Q: The target is a bacterial NifU family protein: MSNVETTTDLDLELSQKVTKLLDMFRPIFQSEGGDAQLISLKEGIATVSMGGGCEGCGGSLSAMEGGVRRTLLEKVEGLREVVIVS
The starting minibinder is: GEDIIDKIRKKKETIQKILKEFAEKIKNNPDDGDDDDDDIYEIAKEIAENFLEAIIKKLIKEAKKD

In silico complex, binder last:
């Protein structure tokens, strides 16, 4: 019965960490012509908006998505998936 | 063309500069999240380095494959 609350508490904790990391990384995202914002985090699935209106940076944006997903999944314990939307 | 190697070097320098600024901001603002800031900085550093390498590899592959 308490397991649902623990999962919800975990989502809140995860969202705070992801948001802090994205905020610190914003200058890097902007240097590549993009930006990343956490839209939601539920059940350990983080939905992140990545884009800055620069489609011509395409190769860089795809690489940014891979790097962010990989590192967040490795460093933020409890994070199950990163869904990136443009 | 565009001298993709020059672009890669400039991106490396830009990201290293941004990481240096992160370190300065963390030291200048230790009052907020002081316990977790060292962990966050280490994570930020790893992400930025992986990020840079992934971007560089992708740019090099696109220049060669195309």
């Amino acid at each position: 019965m308490s397991n649902v609350e623990t999962t919800t508490d975990l989502d809140l904790e995860l969202s705070q960490k992801v948001t802090k990391l994205l905020d610190m990384f914003r200058p890097i995202f902007q240097s590549e012509g993009g930006d990343a914002q956490l839209i939601s985090l539920k059940e350990g699935i983080a939905t992140v908006s990545m884009g800055g209106g620069c489609e011509g940076c395409g190769g860089s944006l795809s690489a940014m998505e891979g790097g962010v997903r990989r590192t967040l999944l490795e460093k933020v314990e409890g994070l199950r998936e990163v869904v990136i939307v443009s | 063309g565009e001298d993709i190697i020059d672009k890669i070097r400039k991106k490396k320098e830009t990201i290293q500069k941004i990481l240096k600024e992160f370190a300065e901001k963390i030291k200048n603002n230790p009052d907020d999240g002081d316990d977790d800031d060292d962990d966050i900085y280490e994570i930020a550093k790893e992400i930025a380095e992986n990020f840079l390498e992934a971007i560089i590899k992708k740019l090099i592959k696109e220049a060669k494959k195309d």

A: All structures and outcomes here are computed predictions, not measurements.

Q: Give me a call on D37V, in the binder's second helix: keep, cut, or indifferent? The starting design has no reliable placement, so D37's contacts are unknown.

A: Indifferent; predicted binding is flat. The binder's placement remains uncertain, and the starting design stays the parent.

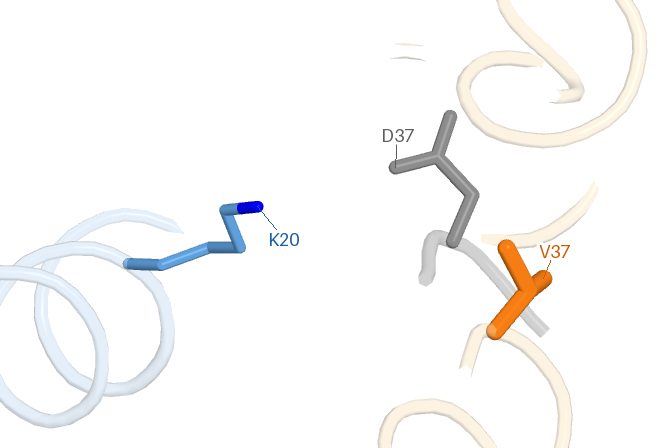
Binder mutation D37V with target K20; close-ups show old side chains gray, new ones orange and target residues blue. Here and below, any dashes link polar atoms that lie close in one sampled model; some don't hold up in repeat predictions, and the text doesn't count them.

Q: If I47F were adopted, would it be worth keeping? I47, also in the second helix, has no known contacts either.

A: Yes, predicted binding improves, making this the parent. The binder now docks with F47 against target F25, I28, F29, G67 and V68. The larger aromatic side chain probably anchors it in this hydrophobic patch.

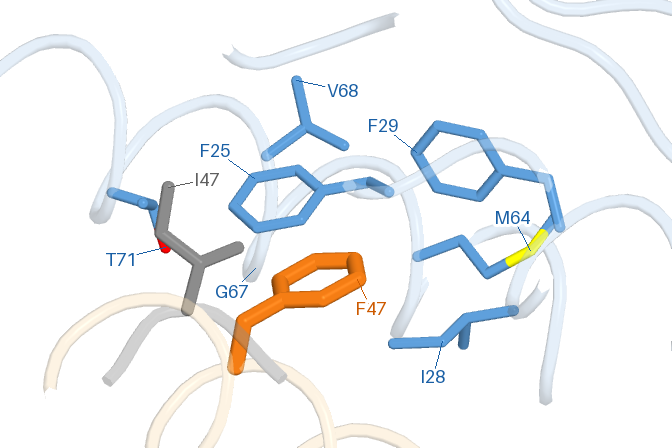
I47F with target F25, I28, F29, G67 and V68.

Q: Would a variant with F22W, F47N and K58M be preferred over the parent? Besides F47's contacts, first-helix F22 touches target M24, and second-helix K58 touches target C57.

A: No, the parent is predicted to bind better. The variant has no dependable docking position. Putting polar asparagine into the hydrophobic patch is the likely cause, though the mutations are not separated.

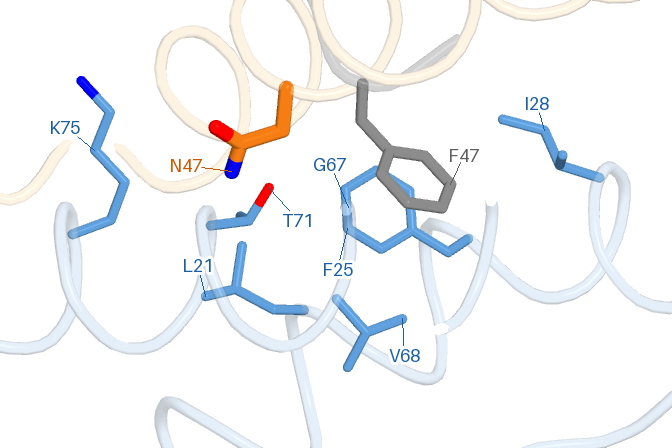
F47N with target F25, I28, G67 and V68.

Q: Does I40D improve affinity? I40, in the second helix, rests against target M24.

A: Yes, predicted affinity improves, and I40D is kept. D40 still touches M24 and adds a salt bridge to target K20, while binder I43 also reaches M24. A negative charge seems to suit this lysine-bearing edge of the patch.

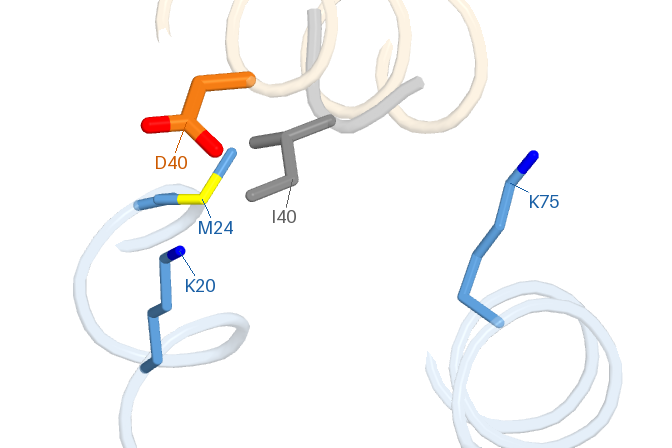
I40D with target K20 and M24.

Q: Rate D37E with K58F as positive, negative, or null. D37 has no consistent contact, and K58 grazes target S60.

A: Null for predicted affinity, most likely, so the parent stands. E37 brushes target K20, F58 lies on target G58 and G59, and binder N50 hydrogen-bonds to target T71, all without clear benefit.

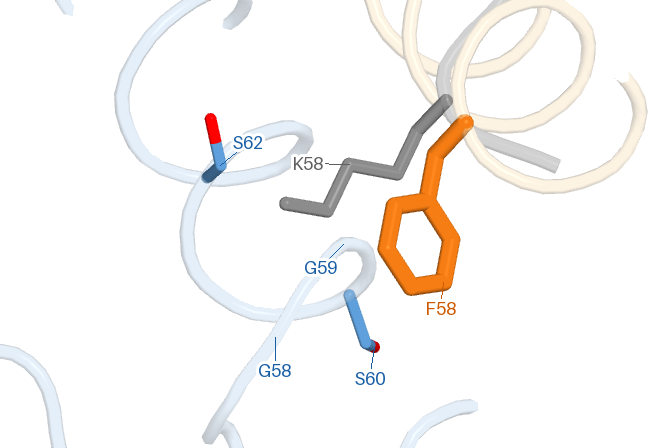
K58F with target G58, G59 and S60.

Q: What is the call on K58F alone, replacing that same light touch on target S60?

A: Indifferent; modelled binding is flat, and it is not kept. F58 meets target G59, and the N50 hydrogen bond reappears. In this parent, the glycine loop may offer the ring too little surface.

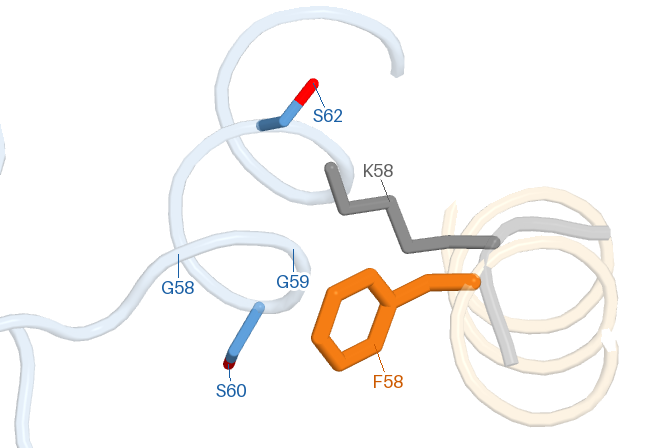
K58F with target G59 and S60.

Q: Would N50Y be worth keeping? N50, in the second helix, only skims target R70.

A: Not especially; predicted binding barely changes. Y50 covers target G66, G67 and R70, and binder E46 is no longer near the like-charged target E74. These apparent gains don't explain the flat result.

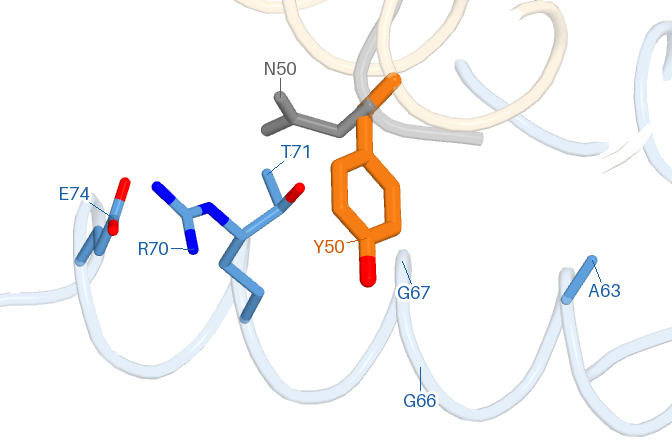
N50Y with target G66, G67 and R70.

Q: Would Y41W with F51H be preferred? In the second helix, Y41 makes no lasting contact, while F51 touches target I28, E32, A63 and M64.

A: Yes, it is predicted to bind better and becomes the parent. W41 lies against target M24. H51 retains I28, E32 and M64 and hydrogen-bonds to E32, which phenylalanine's ring cannot do. Binder D40 adds target L21 and a salt bridge to K17, and binder A44 meets target F25, though binder I43 leaves M24. Either mutation could be responsible.

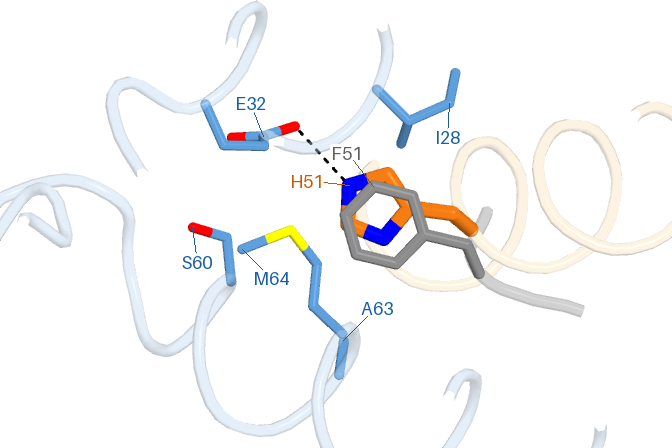
F51H with target I28, E32, A63 and M64.

Q: Do D37Y, W41L and K58H improve affinity? D37 now forms a salt bridge with target K20, W41 touches target M24, and K58 touches target G59.

A: No, predicted affinity drops, so they are discarded. H58 hydrogen-bonds to G59's backbone and binder F22 reaches M24, but Y37 and L41 hold no contacts. The recent gains at binder D40 and A44 also vanish. Losing the acid and the large ring together may loosen this end of the helix.

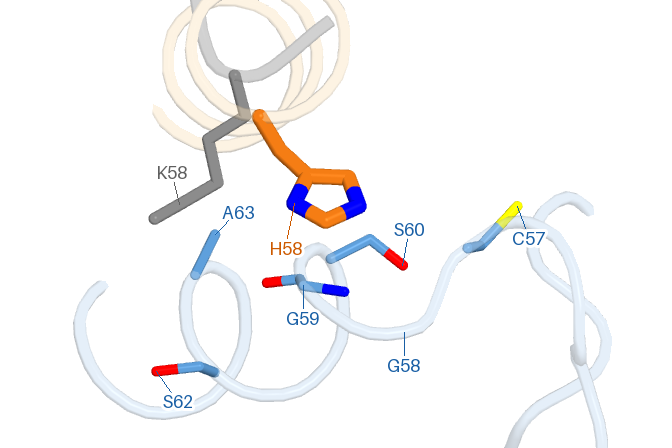
K58H with target G58, G59 and S60.

Q: Rate I8L, D31N and D37E together. First-helix I8 and loop residue D31 have no regular contacts; D37 pairs with target K20.

A: Positive for predicted affinity, most likely, and all carry forward. L8 grazes target S60, N31 stays clear, and E37 only brushes K20. Binder K11 gains target E32 and C57, while binder I55 and K58 lose target S60 and G59, respectively. The first helix may sit better, but no single mutation can be credited.

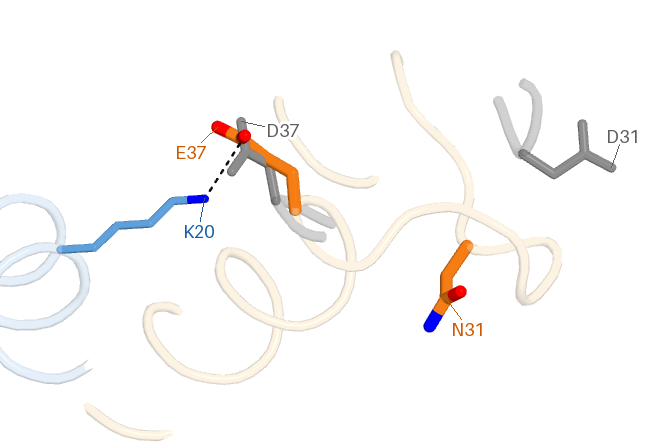
D37E and D31N with target K20.

Q: Keep or cut E21D, D39R and K58F? First-helix E21 and second-helix D39 lack stable contacts. K58 now rests on target G58 and hydrogen-bonds to its backbone.

A: Keep; predicted binding improves. F58 spreads over target G58, G59, S60 and A63, R39 skims target K75, D21 stays clear, and binder I4 reaches target C57. Since K58F alone was neutral earlier, the gain may come from its companions or from a better fit in this parent.

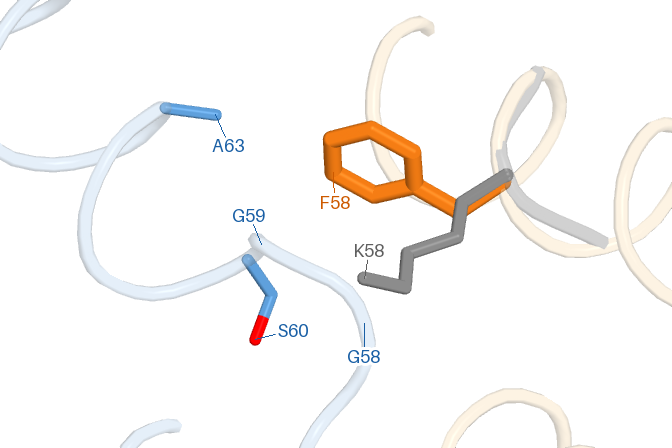
K58F with target G58, G59, S60 and A63.

Q: Would K7E be worth adopting? K7, in the first helix, lies against target C57.

A: Not especially; computed binding barely changes. Both position 7 and binder K11 lose C57, while binder H51 picks up packing on target E32. The C57 contacts appear dispensable.

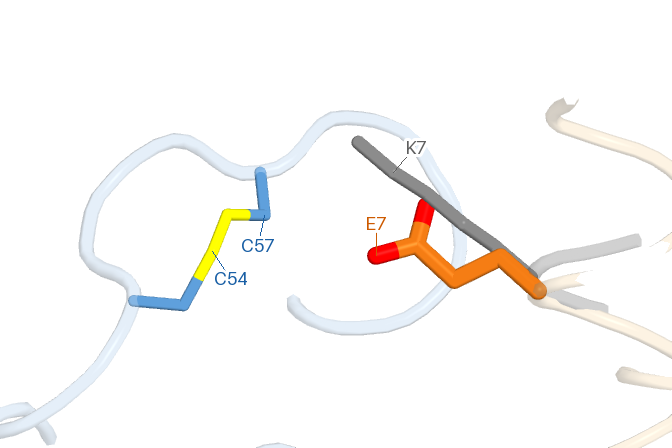
K7E with target C54 and C57.

Q: Would F47V be preferred? F47 currently contacts target F25, I28, F29, G67, V68 and T71.

A: No, the parent is predicted to bind far better. V47 retains only F25, I28 and T71. Binder F22 and I43 find new contacts, but binder K7, K11 and I15 each lose one. Valine is hydrophobic yet presumably too small, consistent with phenylalanine outperforming isoleucine here.

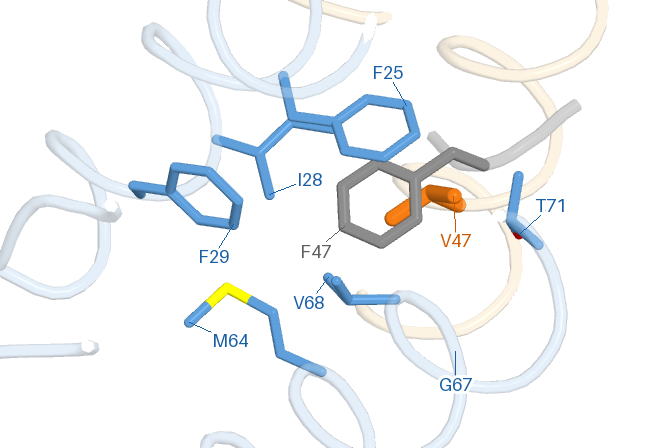
F47V with target F25, I28, F29, G67, V68 and T71.

Q: Do L19I, D38A and A54V improve affinity? First-helix L19 and second-helix D38 have no persistent contacts, and A54, further along, just reaches target A63.

A: Yes, modelled affinity improves, giving a new parent. V54 packs against A63, which binder H51 and F58 give up. I19 and A38 remain off the interface. Valine's extra bulk may fill a small gap, although its effect is not isolated.

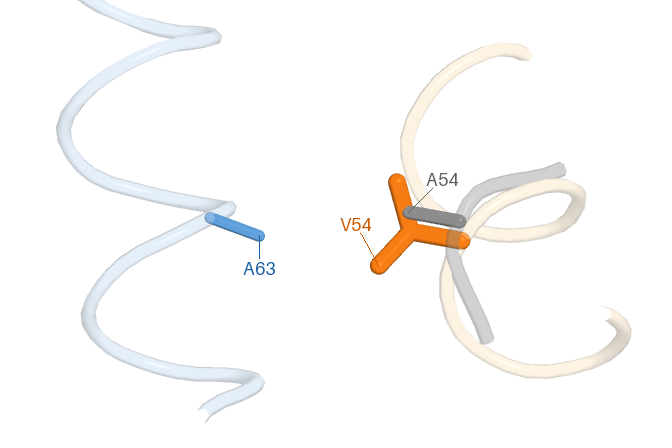
A54V with target A63.

Q: Rate E37D. E37 now has a salt bridge with target K20.

A: Null for predicted affinity, most likely, so E37 stays. D37 makes the same salt bridge, suggesting either acid can span the distance.

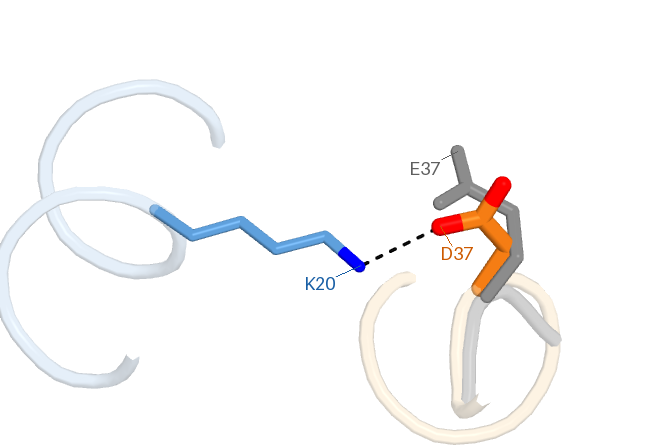
E37D with target K20.

Q: What is the call on I4M, I43V and E46H? First-helix I4 grazes target G56. In the second helix, I43 touches target L21, F25 and K75, and E46 pairs with K75 but sits near target E74.

A: Indifferent; predicted binding is flat, and the parent stands. M4 loses contact, V43 keeps the same partners, and H46 only brushes K75. Losing the salt bridge may offset removing the repulsion from E74.

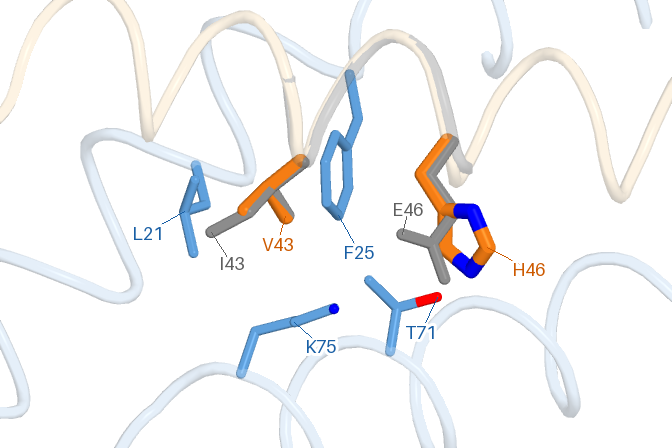
I43V and E46H with target L21, F25 and K75.

Q: Which design is best overall?

A: The one from the L19I, D38A and A54V trial, with a confidently modelled interface and far better predicted binding than the start: GEDIIDKLRKKKETIQKIIKDFAEKIKNNPNDGDDDEARDWEIAKEFAENHLEVIIKFLIKEAKKD

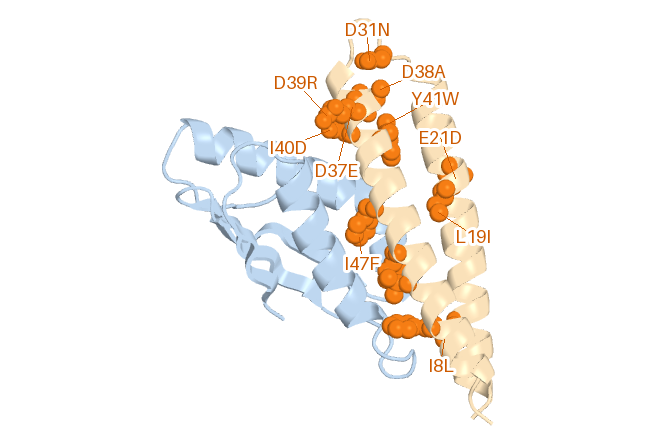
The final complex, with the target pale blue, the binder pale orange and side chains differing from the start as orange spheres.

Q: What does this target want from a binder?

A: The predictions favor a large aromatic anchor at binder position 47, against target F25, I28, F29, G67, V68 and T71. Nonpolar binder residues I15, I18, F22, I43, A44 and A48 extend the packing around it. They also favor an acid at binder position 40, facing target K17 and K20, with either acid at 37 nearby.

Less certain, because they arrived with other mutations, are binder W41 on target M24, H51 hydrogen-bonding to target E32, V54 on target A63 and F58 on the target's glycine loop. Binder K11 adds a salt bridge to E32.

The predictions argue against a small or polar side chain at 47, and against giving up the acid at 37 together with W41. Extra contact alone, as with N50Y, need not improve predicted binding.